# Editing a minibinder against IscA

The target is IscA from Anaerospora, an iron-binding protein involved in Fe-S cluster assembly.

Target sequence: MFIIEQAAAKYINARSGSVVVSLKLEPAMGGCACSARHITGSYLPVITLGPPTEPDQYNQVSIDDITVFYAPNIQPKADYPSMVIRMKKMLLWSWLEIEGAKPIASFK

Starting binder, 66 residues: EKFASLDFDKKKNVYIFEVYDENGNLLKKKELPKTARSVTVELSDGETYNFDFSLEGDRFIISYSQ

The two are predicted to dock like this:
């Protein structure tokens, strides 16, 4: 289900030992809802250090002693056997990213 | 709140359009040609949805009517 890049695993183990993969709504272009049609945006997977405040809202899996909490609708793309948790860096900033998750939108 | 996803199956050369309930259970699965920009889905509650969709990388945007 998940692969954790070595740099990301080191970062997680130094801090929390767990991560949360959740969905963040990226809203569509603003607009008038003057028609009968509804427009939604994509949900993008985001990853933060865990544990979550409400762990019962997430599925869990353990990888190399790291607990990954993830939203129920998170799944890998067909071409990805596993989603990849990577460490990213820019100058003085480091953060986690997740790659290979299916794109999702909500409705109704 | 329900969810839709769109993925591309390289082996079948089709889009796979899926609908899930709020708990992640699959409600409907449709295979679509890669030229498709819309799909009509009837869910088990008898509601019919007409989706127009676009996918730009990981940006999946839908609009729909019933």
């Amino acid at each position: 289900m998940f692969i954790i890049e070595q740099a990301a695993a080191k970062y997680i183990n130094a801090r929390s030992g767990s991560v949360v993969v959740s969905l963040k709504l990226e809203p569509a272009m603003g607009g008038c809802a003057c028609s009968a049609r509804h427009i939604t945006g994509s949900y993008l997977p985001v990853i933060t250090l865990g544990p979550p405040t409400e762990p019962d809202q997430y599925n869990q899996v353990s990888i190399d002693d790291i607990t990954v909490f993830y939203a129920p609708n998170i799944q890998p793309k067909a071409d990805y056997p596993s989603m990849v948790i990577r460490m990213k860096k820019m100058l003085l900033w480091s953060w986690l990213e997740i790659e290979g998750a299916k794109p999702i939108a909500s409705f109704k | 709140e329900k969810f839709a996803s769109l993925d591309f199956d390289k082996k079948k050369n089709v889009y796979i359009f899926e609908v899930y309930d709020e708990n992640g259970n699959l409600l409907k699965k449709k295979e679509l040609p890669k030229t498709a920009r819309s799909v009509t889905v009837e869910l088990s509650d008898g509601e019919t949805y007409n989706f127009d969709f676009s996918l730009e990388g990981d940006r999946f945007i839908i609009s729909y009517s019933q």

The site centres on two target stretches, R37 to Y43 and K102 to K108, beside a loop carrying K77, A78 and D79. The binder's first strand pairs with target A105 and F107, and its last with target H38 and T40.

All structures and binding outcomes here are computed predictions, not measurements. Each variant edits the template, the best binder so far.

## Variant 1

Would you expect S to Q at position 5, S to E at 63 and Y to K at 64 to loosen the binder's hold?

Yes, the predicted hold loosens greatly, and no reliable pose remains. In the template, Y64 rests against target H38 and F107, S63 meets target I39, and S5 makes only glancing contact. Losing the aromatic ring is a plausible cause, though the edits cannot be separated.

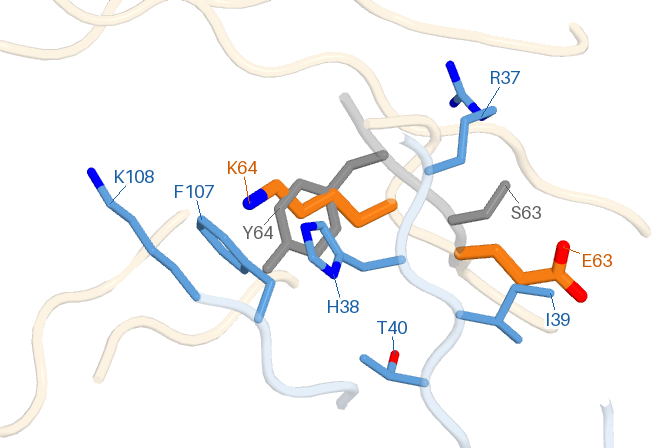
Y to K at 64 and S to E at 63, overlaid on the template's pose, with old side chains gray, new ones orange and target R37 to T40, F107 and K108 blue. These views use one predicted model apiece and draw its polar contacts as dashes; the description keeps to bonds found in a majority of the models.

## Variant 2

What is the net effect of K to R at position 2, L to I at 6 and R to Y at 59?

A gain in predicted binding, making this the template. Binder R2 keeps its pairing with target F107 and adds a hydrogen bond to the K108 backbone. Y59 gives up a salt bridge to target E26 but lies against E26 and L44, while binder I6 makes no lasting contact. Any of the three could contribute.

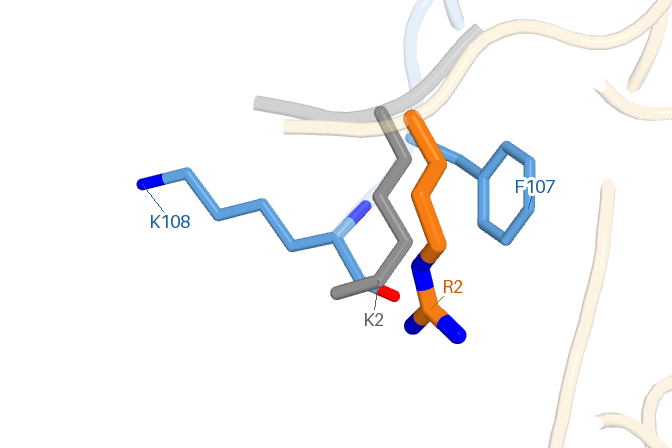
K to R at 2, beside target F107 and K108.

## Variant 3

Could Y to S at position 49 cost the binder some grip?

Yes, the modelled grip loosens sharply. Binder Y49 presses against target F107, whereas serine has no stable target contact. This lone edit suggests that the large ring helps bury F107, and it may also support the binder's fold.

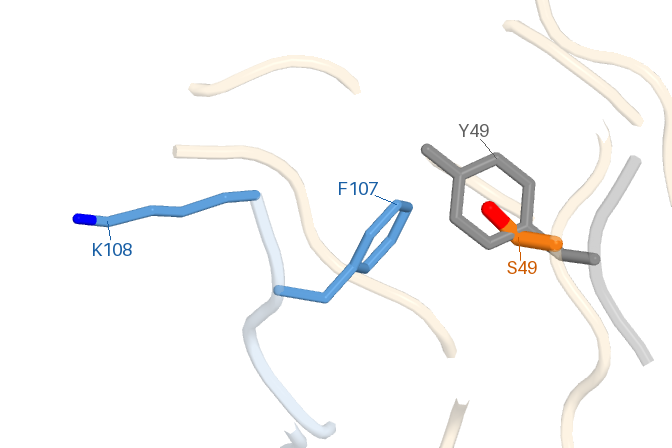
Y to S at 49, with target F107 and K108.

## Variant 4

Would you expect A to W at position 4 to weaken the hold?

Yes, predicted binding falls steeply, leaving no dependable pose. Binder A4 pairs with the backbone of target A105 and tucks its methyl group against F107. Tryptophan's rigid double ring probably cannot fit without disrupting that pairing.

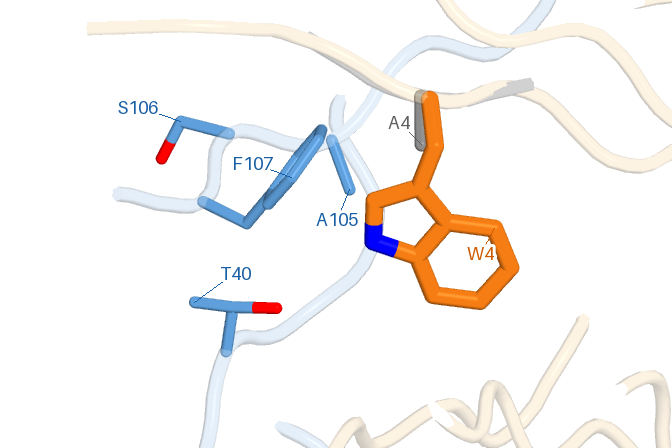
A to W at 4, among target T40, A105, S106 and F107.

## Variant 5

What does D to S at position 9 do to binding overall?

It brings a predicted gain and becomes the template. Binder D9 touches target A78 but puts a negative charge near target D79. Neutral serine hydrogen-bonds to D79 instead, and binder K11 also gains contact there. Replacing repulsion with a hydrogen bond likely explains the improvement.

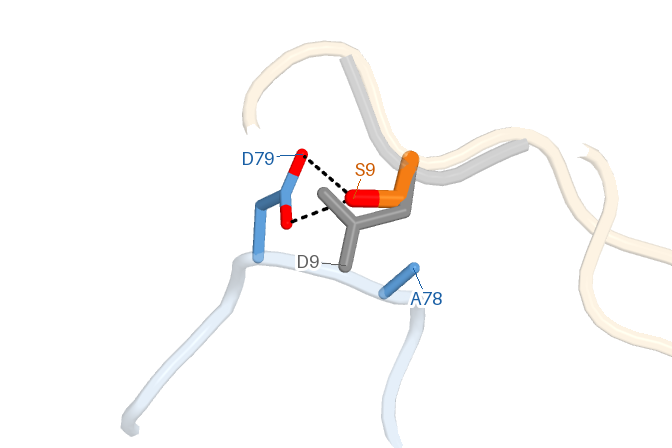
D to S at 9, beside target A78 and D79.

## Variant 6

Could R to Y at position 2, F to L at 60 and I to L at 62 loosen the grip?

Yes, the computed grip loosens. Binder Y2 lies against target F107 and K108 but lacks arginine's hydrogen bond to the K108 backbone. L60 gains contacts with target S42, P103 and I104, and L62 preserves the pairing with target T40. The missing bond may matter, but it is not tested alone.

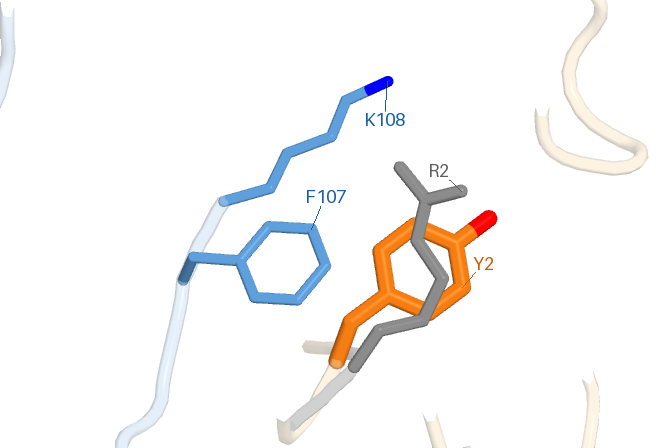
R to Y at 2, with target F107 and K108.

## Variant 7

Should R to F at position 2, A to I at 4 and Y to T at 64 weaken the hold?

Yes, the predicted hold weakens. F2 loses the bond to target K108, and I4 leans on target A105 instead of F107. T64 still touches target H38 but loses backbone pairing there, along with packing against T40 and F107. Poorer coverage of F107 is one likely explanation.

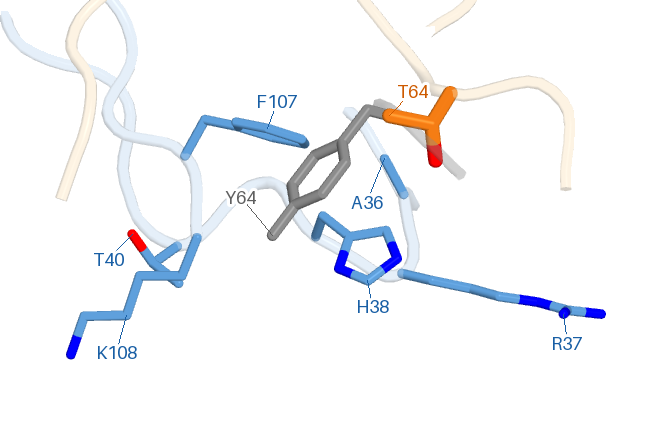
Y to T at 64, with target A36 to H38, T40, F107 and K108.

## Variant 8

What is the net effect of S to D at position 9, Y to R at 59 and S to E at 65?

A large loss in predicted binding. Binder R59 and E65 form salt bridges with target E26 and R37, respectively, yet positions 9 and 11 lose their hydrogen bonds to target D79. Undoing the helpful edit at 9 probably accounts for part of the loss.

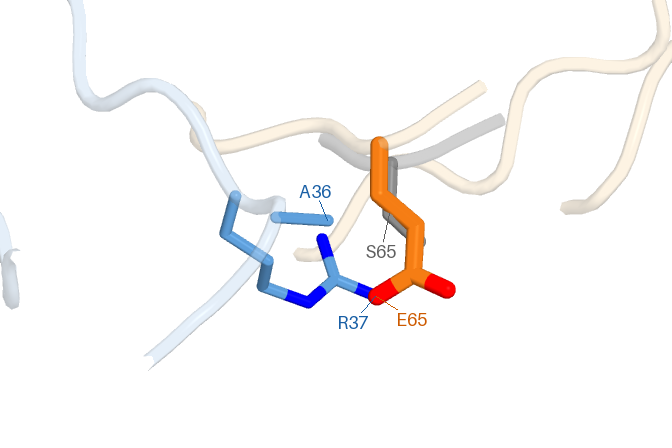
S to E at 65, beside target A36 and R37.

## Variant 9

Could K to A at position 11, F to M at 51 and F to I at 60 cost some grip?

Yes, the modelled grip slackens. A11 keeps its backbone bond to target D79 but loses its packing, and M51 meets target F107 without an aromatic ring. I60 gains pairing with target S42 and packing along P103 to A105, which apparently does not offset the other changes.

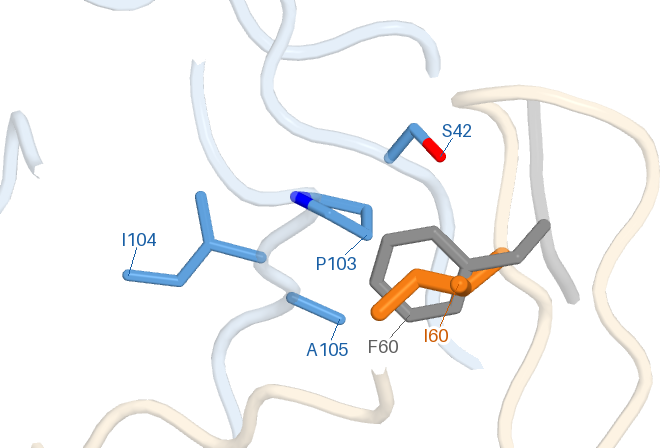
F to I at 60, with target S42 and P103 to A105.

## Variant 10

Would you expect A to M at position 4, Y to Q at 20 and S to D at 65 to loosen the hold?

No, the predicted hold is about the same, and the template stays. M4 fits against target A105 and F107, suggesting that a flexible chain can go where tryptophan cannot. Position 20 trades target Q75 and K102 for N73, while D65 loses contact with target R37. Gains and losses may cancel.

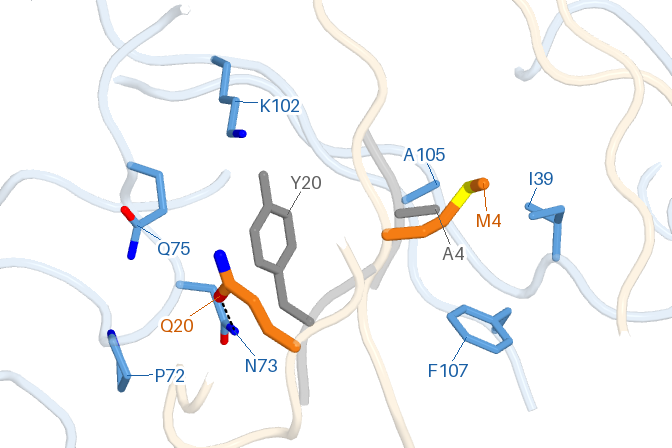
A to M at 4 and Y to Q at 20, with target residues including N73, Q75, K102, A105 and F107.

## Variant 11

How does binding change with R to F at position 2, D to W at 58 and S to T at 65?

The prediction is a net loss. F2 again lacks the bond to target K108, and T65 gives up serine's hydrogen bond to target R37, only brushing A36. Neither residue at binder position 58 engages the target consistently, so the lost polar contacts are the more visible suspects.

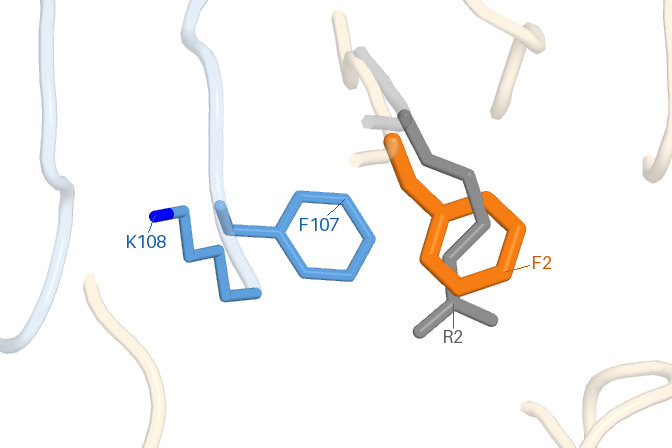
R to F at 2, beside target F107 and K108.

## Variant 12

Could R to H at position 2, F to I at 3 and I to M at 62 weaken the grip?

Yes, the computed grip weakens drastically, and the binder cannot be placed reliably. The template's F3 spreads across target Y43 and I104 to S106, while R2 and I62 pair with target F107 and T40. Altering both pairing strands may unsettle the interface, but no single edit can be blamed.

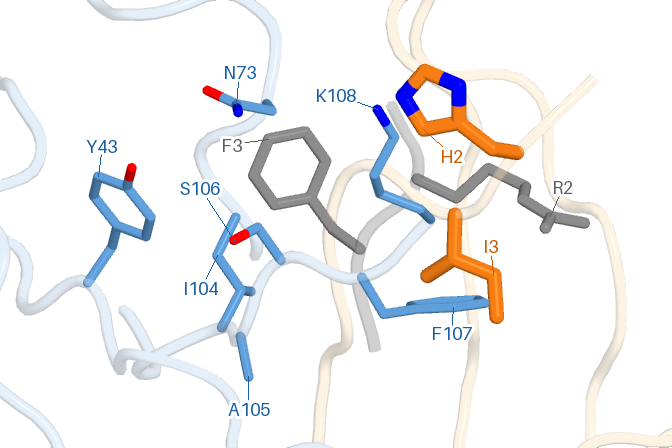
F to I at 3 and R to H at 2, overlaid on the template's pose near target Y43, N73 and I104 to K108.

## Variant 13

Would you expect V to K at position 14, N to D at 50 and Y to L at 59 to loosen the hold?

No, the predicted hold tightens, and this becomes the template. D50 keeps its backbone bond to target R37 and turns a neutral hydrogen bond into a salt bridge. Position 14 has no lasting target contact before or after, and L59 leaves target L44 to graze P103. Charge pairing is an attractive explanation, although it is not isolated.

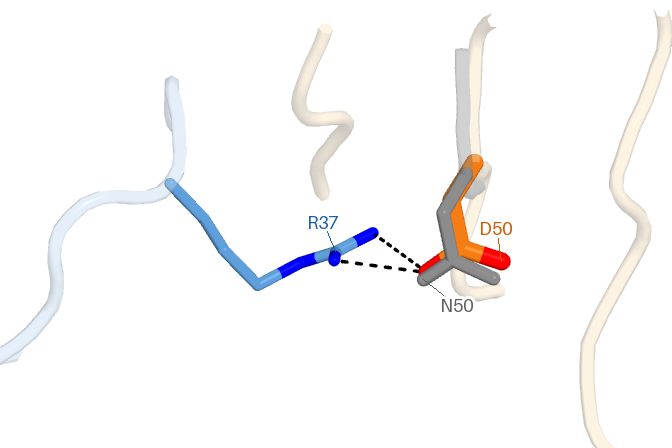
N to D at 50, beside target R37.

## Variant 14

What is the net effect of D to E at position 50, F to V at 60 and I to R at 61?

A large predicted loss. E50 retains the salt bridge to target R37, and V60 gains contacts with target S42 and P103. R61, however, abandons isoleucine's backbone bond to target T40 and packing against A105, touching M29 instead. A long charged chain may suit this spot poorly.

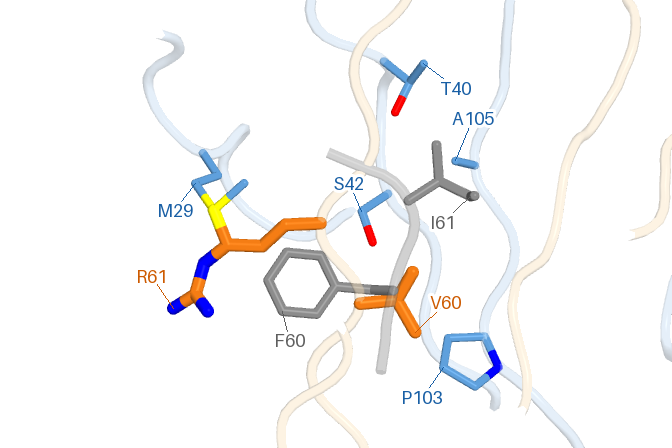
I to R at 61 and F to V at 60, with target M29, T40, S42, P103 and A105.

## Variant 15

Could A to I at position 4, D to Y at 7 and I to V at 62 cost the binder grip?

Yes, the modelled grip loosens. Y7 keeps the hydrogen bond to target A78 but removes a negative charge beside target K77 and K102. I4 retains its pairing, while V62 loses a backbone bond to target T40 but stays paired. Poorer charge matching may contribute, as may crowding at position 4.

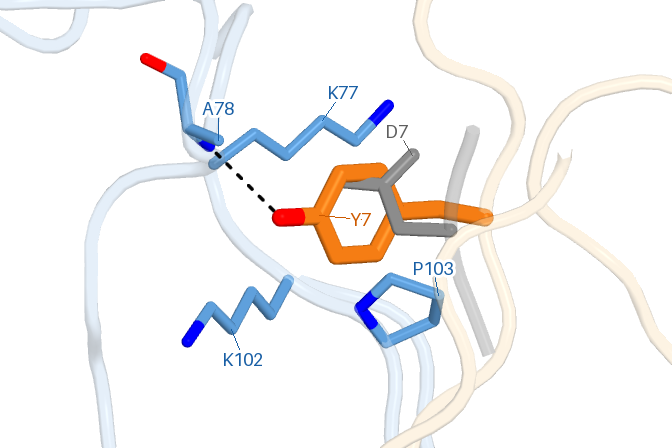
D to Y at 7, among target K77, A78, K102 and P103.

## Variant 16

Would you expect Y to T at position 64, on its own, to loosen the hold?

Yes, the predicted hold loosens. Tyrosine spans target H38, T40 and F107 and bonds to the K108 backbone, whereas threonine reaches only H38 and I39. Binder R2 also loses its bond to target K108, and D50 its salt bridge to target R37, suggesting that the ring steadies neighbouring contacts.

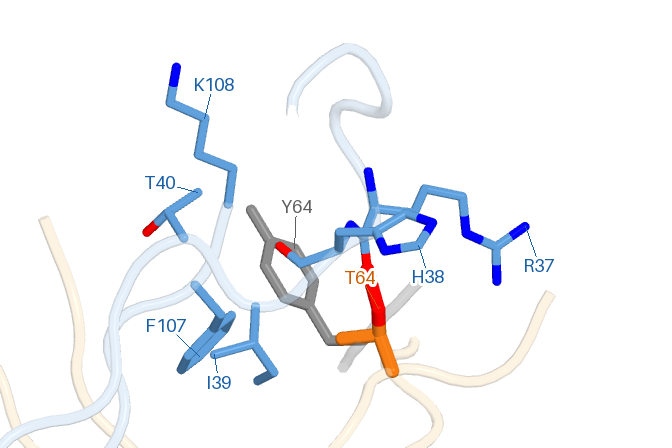
Y to T at 64, with target R37 to T40, F107 and K108.

## What this target wants

Variant 13 is the best design, with a confidently modelled interface and far better predicted binding than the start. It carries K to R at position 2, L to I at 6, D to S at 9, V to K at 14, N to D at 50 and R to L at 59.

Final binder: ERFASIDFSKKKNKYIFEVYDENGNLLKKKELPKTARSVTVELSDGETYDFDFSLEGDLFIISYSQ

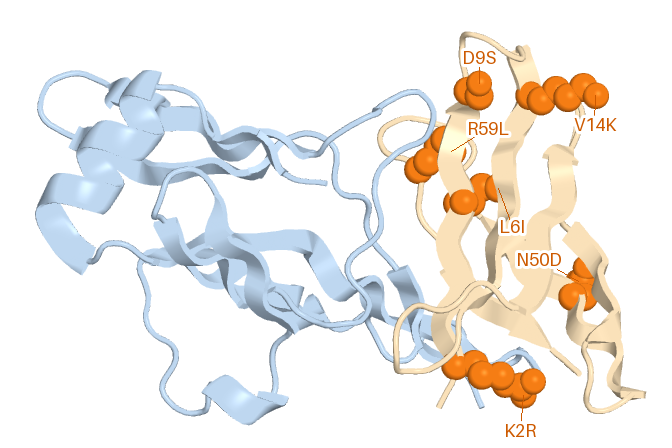
The final complex, with the target pale blue, the binder pale orange and side chains that differ from the start as orange spheres.

The predictions favor a binder that pairs backbones through positions 2, 4, 62 and 64 and surrounds target F107 with nonpolar side chains. Single edits support tyrosine at 49 and 64, alanine over tryptophan at 4, and a neutral hydrogen-bonding serine at 9 beside target D79.

Less directly, combined edits favor arginine at 2 to reach target K108, an aromatic ring at 3 and isoleucine at 61. They also favor aspartate at 7 near target K77 and K102, and at 50 against target R37.

The predictions argue against small polar replacements for the tyrosines at 49 and 64, rigid bulk at 4 and negative charge at 9. Extra contacts at 60 or 65 do not rescue variants that disturb the interface elsewhere.